Antibody Fv designs against a DUF2267 protein

The target was a DUF2267 domain-containing protein from Actinomycetes.

Target sequence: MDDREFFQTVADRTQLSRQEAADVTRATLETLAARLSAGEARDLAQELPGQLRESLRRGPGEMEVFDPEESVRRVHERTGLSEPEADRGVRAVLATLREAVSAEEYGHAMSQLGGEFARMAESVR

Starting Fv, numbered sequentially along each chain: VH: QVQLQESGPGLVKPSQTLSLTCSFSGFSLSTTGISVGWIRQPSGKGLEWLAYIFSFGVKLYNPSLKSRLTISKDTSKNQVSLKITSVTAADTAVYFCARLGRNGLDYWGQGTLVTVSS VL: DIQMTQSTSSLSASVGDRVTITCRASQRIYNRLAWYQQKPGKAVKLLIYYASNLQSGVPSRFSGSGSGTDYTLTISSLQQEDFATYFCQQSLASVETFGQGTKLEIK

Folding the sequences together gives this model.
């Protein structure tokens, strides 16, 4: 799955514009990178196309542990989308990520994020 | 109506593979947002989460045992299985399967004791 | 890993007593805390989810409270059927962890 296909899939799942889908995708991946260990963020990024890979870049530092609501709040603030739109965006990005990377690498990432984030992904068709 | 039941070997020798099956009724793993997990409890000790499997096949493993665990499902038989390789005495416990719903682990089996003994 | 600590392993109480069981997380868990009841020969039962929400079918004498790292299960008027082991669980971190349990016994 390339960058264009990823963003279009998110747009279709959220009823957002193509630009809004790209924005919410970038913000969601940046937020997830803070929630993942540096090694896991790097491993996940290696299975993504170039632009999405950059969104998972993070430097050294402590992994943050926060809930899905904080994830939605960060995406809302970074994109200017409403909280309901940001929520739909986060869910759609997680579901699209499941399709874009190997099952093994997705499982590793979800093991760090936890069952609540995995359930968010499963709520999207 | 929701029921889960564990079945296992009772006794396993060290270094062997422990295989467990969870059979359930009153729900299906084809239902979005439902998963089944495995939790264990050594005698007189706390509970330790092992793994989840979700309706779309997402698998989550406890990192401390990840290399030894394999979870799988047979949706048509309403079964979830767990394998633990290279067992030691530390794997002796009561093993539970439970349903993970929106509110948490809302239905549990009775548990099955597995003893690892040479 | 987020460690969950129930500092009291066992409590003795009488029917009609108000009982409080505590649980402490090693870091903030954003109310991702559940309480479970375990009885010998019975399936484990979910009582409270998201720190304070009562699960359907659970008697209203059970309540949960707390925030941050400190959480409490309260039984307002203990009944005969409430003698059991109670444990907390966090679901915020990737490794979901349980408290060691608090056994509630008849005085």
């Amino acid at each position: 799955m390339d960058d264009r296909e990823f963003f279009q899939t998110v747009a279709d799942r959220t009823q957002l514009s193509r630009q809004e889908a790209a924005d919410v995708t970038r913000a969601t991946l940046e937020t997830l990178a803070a929630r993942l260990s540096a090694g896991e963020a790097r491993d996940l990024a290696q299975e993504l196309p170039g632009q999405l890979r950059e969104s998972l870049r993070r430097g050294p530092g402590e992994m943050e542990v926060f809930d899905p609501e904080e994830s939605v709040r960060r995406v809302h603030e970074r994109t200017g989308l409403s909280e309901p739109e940001a929520d739909r965006g986060v869910r759609a990005v997680l579901a699209t990520l499941r399709e874009a990377v190997s099952a093994e690498e997705y499982g590793h990432a979800m093991s760090q994020l936890g069952g609540e984030f995995a359930r968010m992904a499963e709520s999207v068709r | 109506q929701v029921q889960l039941q564990e079945s296992g070997p009772g006794l396993v020798k060290p270094s062997q593979t422990l295989s467990l099956t969870c059979s359930f009724s009153g729900f299906s793993l084809s239902t979005t947002g439902i998963s089944v997990g495995w939790i264990r409890q050594p005698s007189g000790k706390g509970l330790e989460w092992l793994a989840y499997i979700f309706s779309f096949g997402v698998k989550l493993y406890n990192p401390s045992l990840k290399s030894r665990l394999t979870i799988s499902k047979d949706t048509s038989k309403n079964q979830v299985s767990l394998k633990i390789t290279s067992v030691t005495a530390a794997d002796t416990a009561v093993y539970f399967c439970a349903r993970l719903g929106r509110n948490g682990l809302d239905y549990w089996g009775q548990g099955t004791l597995v003893t690892v003994s040479s | 890993d987020i460690q969950m600590t129930q500092s009291t392993s066992s409590l003795s109480a009488s029917v009609g007593d108000r009982v409080t069981i505590t649980c402490r997380a090693s870091q903030r868990i954003y109310n991702r805390l559940a309480w479970y009841q375990q009885k010998p020969g019975k399936a484990v039962k979910l009582l409270i989810y998201y720190a304070s929400n009562l699960q359907s079918g659970v008697p209203s004498r059970f309540s949960g409270s707390g925030s941050g790292t400190d959480y409490t299960l309260t039984i307002s008027s203990l009944q005969q059927e409430d003698f059991a082991t109670y444990f907390c669980q966090q679901s915020l971190a990737s490794v979901e962890t349980f408290g060691q349990g608090t056994k509630l016994e008849i005085k």

All structures and binding effects here were computed rather than measured, and may be mistaken.

The first design, heavy-chain F54Y+S55F with light-chain Q27I, scored below the starting baseline. Originally, heavy-chain Phe54 in CDR-H2 lay against the target's helical Gly115, Ala118 and Glu122, and its neighbour Ser55 hydrogen-bonded to that glutamate. Light-chain Gln27 only grazed target Val65. The variant could not be placed reliably, and no single replacement could be blamed.

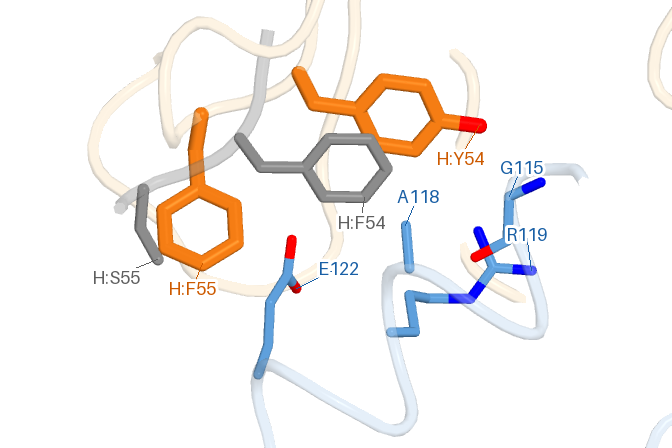
Heavy-chain F54Y+S55F, with old side chains in gray, new ones in orange, and target Gly115, Ala118, Arg119 and Glu122 in blue. Throughout, dashed lines are the polar contacts of just the one model drawn; some don't hold up in repeat predictions, and the text doesn't count them.

Light-chain A93M was predicted to boost binding and entered the baseline. This CDR-L3 alanine had made no consistent contact, whereas methionine reached target Arg35 and Val65, plausibly because of its longer, flexible side chain. The backbone of heavy-chain Tyr61 also gained a hydrogen bond to target Ser111.

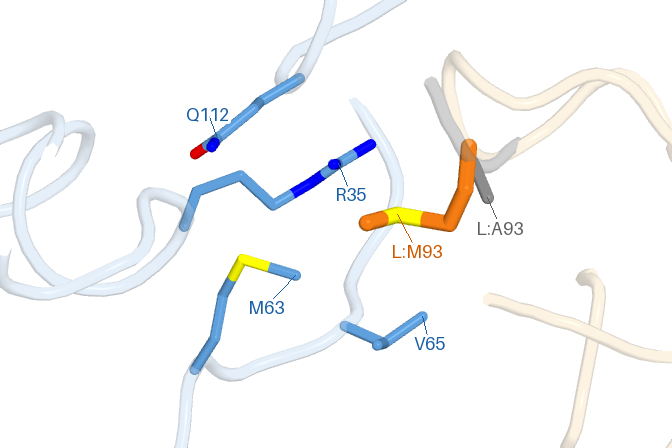
Light-chain A93M with target Arg35, Met63, Val65 and Gln112.

Heavy-chain L60N scored below the baseline and was dropped. The CDR-H2 leucine had rested on target Met110, Ser111 and Gly114. Asparagine only brushed the first two, and the hydrogen bond from heavy-chain Tyr61 disappeared. A polar amide seemed a poor substitute for a hydrophobic side chain on this patch.

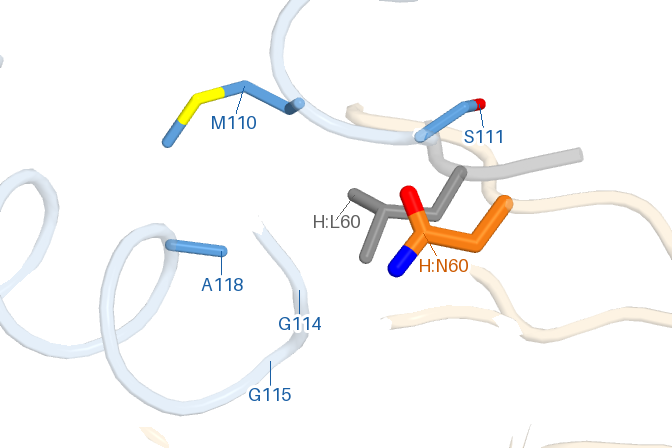
Heavy-chain L60N beside target Met110, Ser111, Gly114 and Ala118.

Combining heavy-chain Y61N+G101W with light-chain L92Y was predicted to diminish binding sharply, so the baseline stood. All three original residues had hydrogen-bonded through their backbones, to target Ser111, Arg119 and Arg35 respectively, and the leucine also touched target Val65 and Asp67. No dependable pose emerged. The new aromatic rings may have crowded the interface, but the replacements were not tested separately.

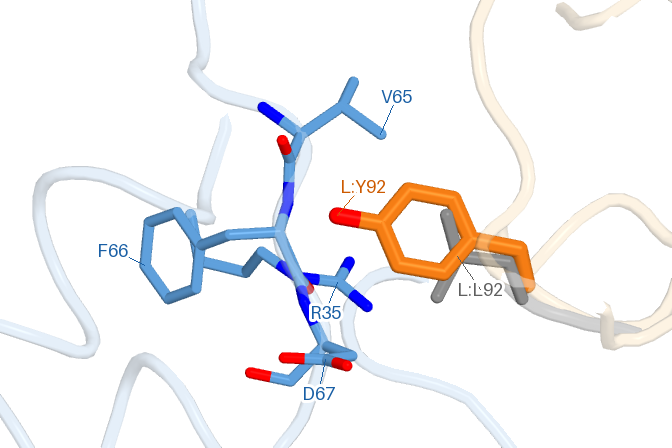
Light-chain L92Y laid onto the earlier design's pose, with target Arg35, Val65, Phe66 and Asp67.

Light-chain R28T scored about level with the baseline and was not kept. Arginine and threonine alike only skimmed target Val65, suggesting that this CDR-L1 side chain and its charge contributed little.

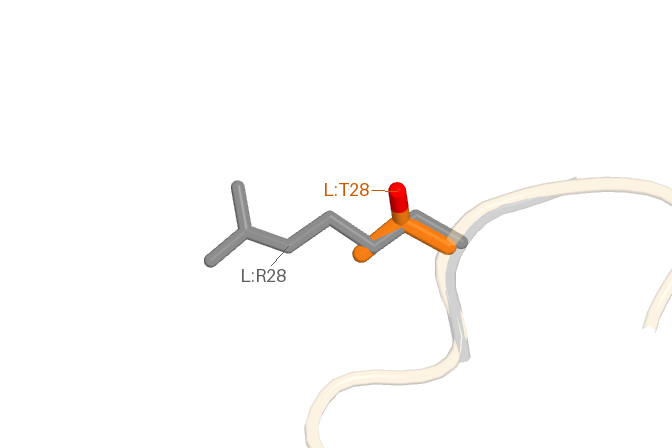
Light-chain R28T, with no target residue near enough to draw.

With light-chain Y30P, the design scored far below the baseline and was set aside. The CDR-L1 tyrosine had leaned on target Phe66 and Asp67, while the variant's placement was uncertain. Losing a broad aromatic contact probably hurt, and proline may also have distorted the loop.

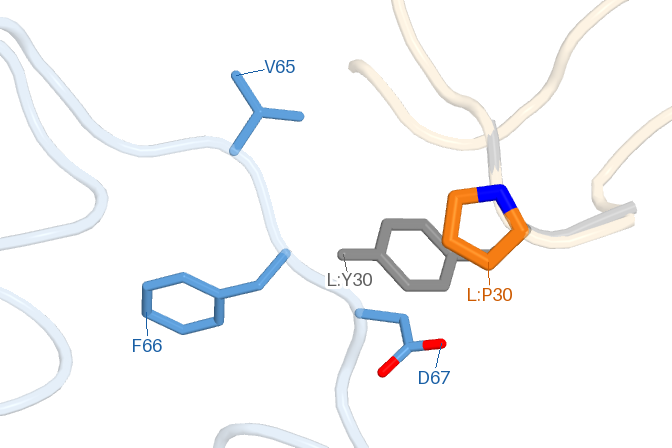
Light-chain Y30P near target Val65, Phe66 and Asp67.

Heavy-chain T32P was predicted to boost binding greatly and was carried forward. In CDR-H1, both threonine and proline sat against target Glu122. Meanwhile, heavy-chain Ser55 lost its side-chain hydrogen bond to that glutamate, and light-chain Arg32 stopped packing against target Glu116, although their salt bridge remained. These contacts did not explain the gain. Proline may have held the loop in a favorable shape.

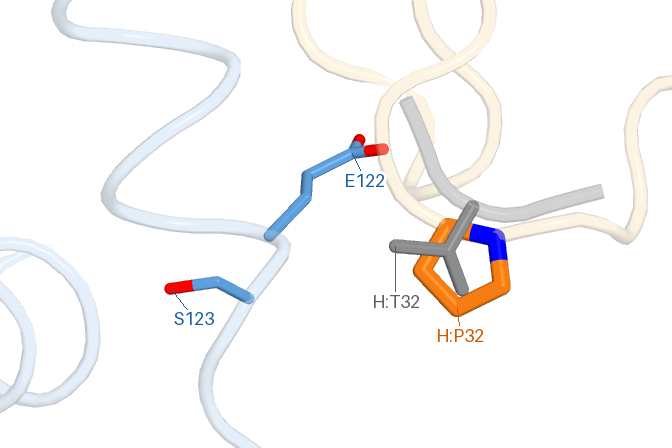
Heavy-chain T32P with target Glu122 and Ser123.

Heavy-chain F56P with light-chain R32Q+S94Y scored far below the baseline, and none was retained. Heavy-chain Phe56 had contacted target Arg98 and Glu122. Light-chain Arg32 had formed salt bridges with target Asp67, Glu69 and Glu116, and light-chain Ser94 had hydrogen-bonded to the backbone of target Ser111. The variant gave no trustworthy pose. The lost phenylalanine ring, the lost positive charge or the added tyrosine bulk could each have contributed.

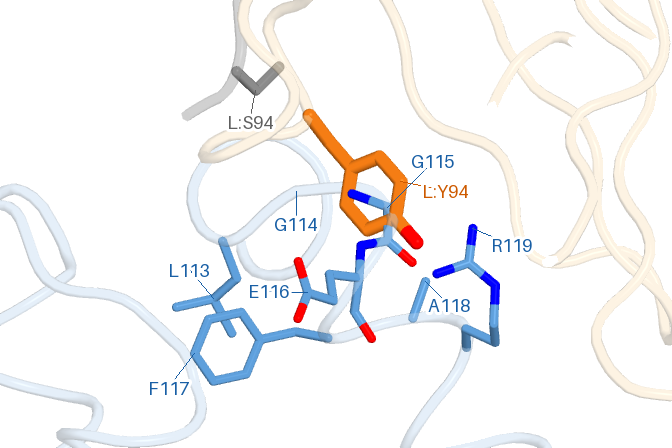
Light-chain S94Y laid onto the earlier design's pose, with target Leu113 through Arg119.

Heavy-chain S55R was predicted to diminish binding severely, so serine stayed. Arginine kept this position's backbone hydrogen bond to target Glu122 and added one to the glutamate's backbone. However, heavy-chain Pro32 lost its packing against that residue, and heavy-chain Gly33 lost its backbone hydrogen bond to it. Despite its complementary charge, the long side chain may have pushed CDR-H1 away.

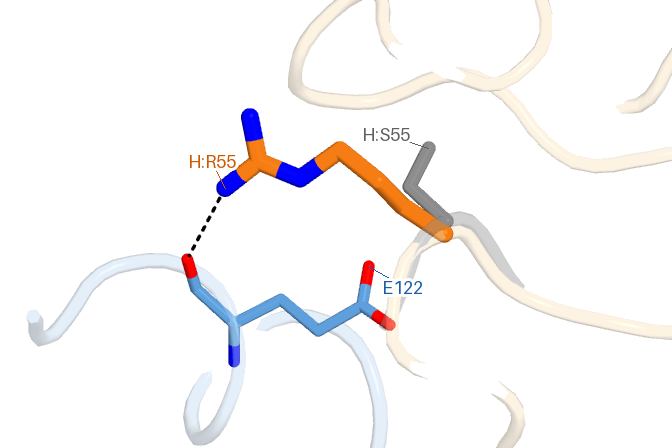
Heavy-chain S55R beside target Glu122.

Light-chain S94G scored above the baseline and was adopted. Serine's hydrogen bond to the backbone of target Ser111 gave way to a backbone-to-backbone bond with target Gln112. Glycine's small size and flexibility probably let CDR-L3 settle against the target's main chain.

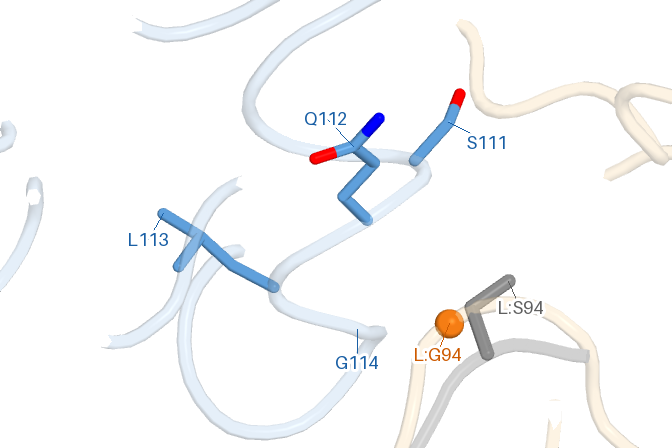
Light-chain S94G with target Ser111, Gln112, Leu113 and Gly114.

The light-chain reversion M93A left predicted binding essentially unchanged, and the baseline kept methionine. Alanine gave up the packing against target Arg35 and scarcely reached target Val65. Methionine's earlier advantage thus appeared to depend on its surroundings, which now included the adjacent glycine.

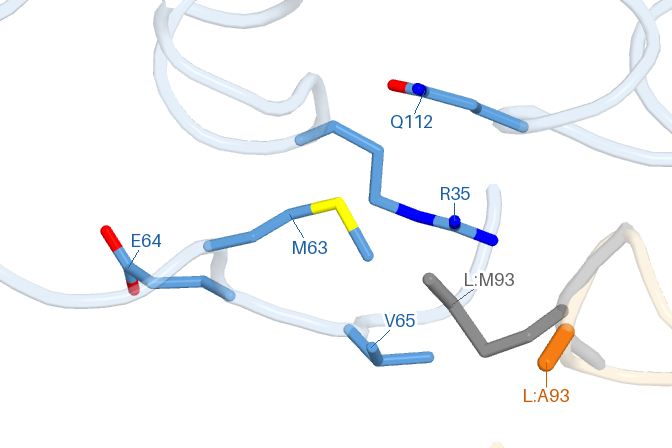
Light-chain M93A near target Arg35, Met63, Val65 and Gln112.

Light-chain L92V+M93A+V95P scored above the baseline and replaced it. Light-chain Val92 kept leucine's backbone hydrogen bond to target Arg35 and contact with target Asp67, and also met target Val65. Light-chain Ala93 touched that valine but not the arginine, while light-chain Pro95, like its predecessor, only grazed target Ser111. Elsewhere, heavy-chain Phe56 reached target Arg125, light-chain Glu96 hydrogen-bonded to the backbone of target Gly115, and heavy-chain Pro32 lost its packing against target Glu122. Since M93A alone had been neutral, the other replacements may have helped by reshaping CDR-L3, though neither was isolated.

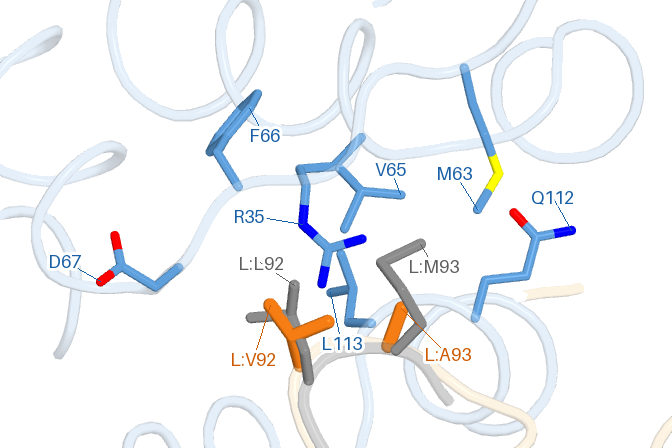
Light-chain L92V+M93A with target Arg35, Val65, Asp67 and Gln112.

Heavy-chain F56Y made no appreciable difference to predicted binding and was left out. Both rings lay against target Arg98, Glu122 and Arg125, with the same backbone hydrogen bond to the glutamate. The added hydroxyl apparently found no useful partner.

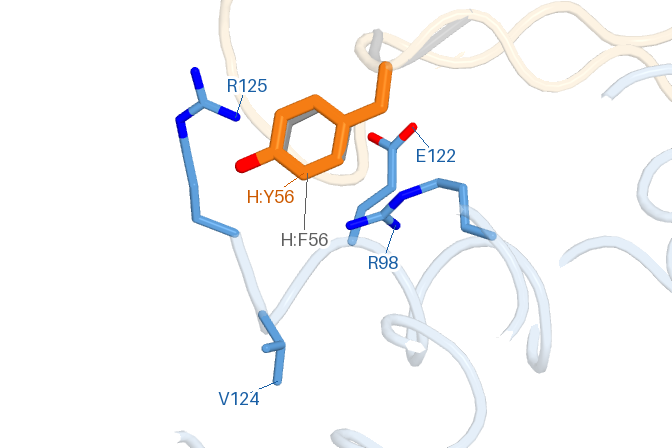
Heavy-chain F56Y among target Arg98, Glu122, Val124 and Arg125.

The design carrying light-chain A93Y scored below the baseline, so alanine remained. Tyrosine kept the contact with target Val65, reached target Arg35, Met63 and Gln112, and hydrogen-bonded to the arginine's backbone. Yet heavy-chain Leu60 lost contact with target Gly114, as did light-chain Val92 with target Asp67. Accommodating the rigid ring may have shifted the Fv at a net cost.

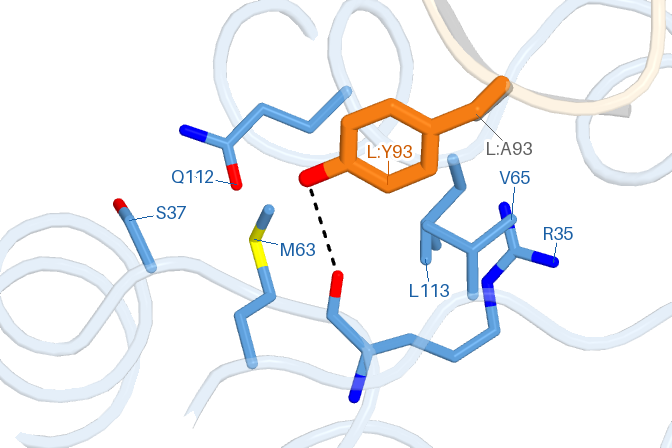
Light-chain A93Y with target Arg35, Met63, Val65 and Gln112.

Heavy-chain R102E scored on a par with the baseline and was not adopted. The CDR-H3 arginine had pressed against target Arg119 despite their like charges, whereas glutamate hardly touched it. Relief from repulsion may have been offset by lost packing.

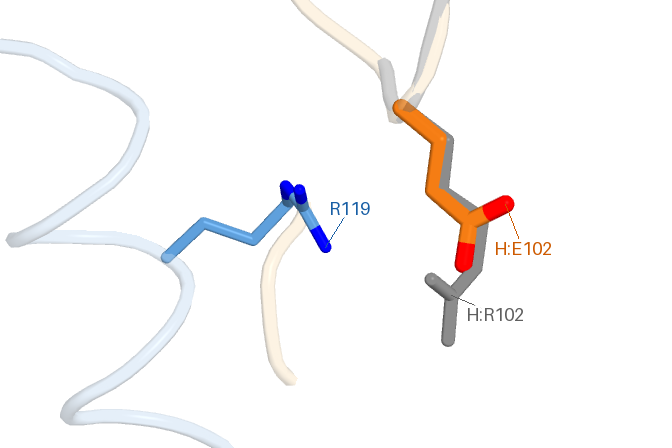
Heavy-chain R102E beside target Arg119.

The best design carried heavy-chain T32P and light-chain L92V+S94G+V95P. It scored far above the start, with a confidently predicted interface.

Final sequence: VH: QVQLQESGPGLVKPSQTLSLTCSFSGFSLSTPGISVGWIRQPSGKGLEWLAYIFSFGVKLYNPSLKSRLTISKDTSKNQVSLKITSVTAADTAVYFCARLGRNGLDYWGQGTLVTVSS VL: DIQMTQSTSSLSASVGDRVTITCRASQRIYNRLAWYQQKPGKAVKLLIYYASNLQSGVPSRFSGSGSGTDYTLTISSLQQEDFATYFCQQSVAGPETFGQGTKLEIK

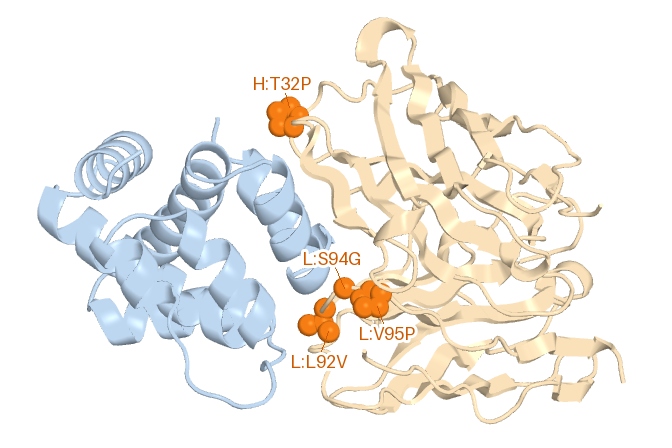
The whole final complex, with the target pale blue, the binder pale orange and side chains differing from the start as orange spheres.

Overall, the predictions favored hydrophobic and aromatic CDR-H2 side chains against the target's helices. Heavy-chain Phe54 covered the target's face from Gly115 to Glu122, heavy-chain Val58 and Leu60 gathered around target Met110, and either phenylalanine or tyrosine served at heavy-chain position 56. Near target Glu122, they preferred proline at heavy-chain position 32 and a small serine at heavy-chain position 55. The favored design also kept aromatic light-chain Tyr30 on target Phe66 and Asp67, and positive light-chain Arg32 among target Asp67, Glu69 and Glu116. Its compact light-chain run of Val92, Ala93, Gly94 and Pro95 offered backbone hydrogen bonds to target Arg35 and Gln112.

The single replacements predicted to be worth avoiding were polar asparagine at heavy-chain position 60, proline at light-chain position 30, arginine at heavy-chain position 55 and tyrosine at light-chain position 93. The last two gained local contacts while others were lost, suggesting that added bulk should be judged across the whole interface.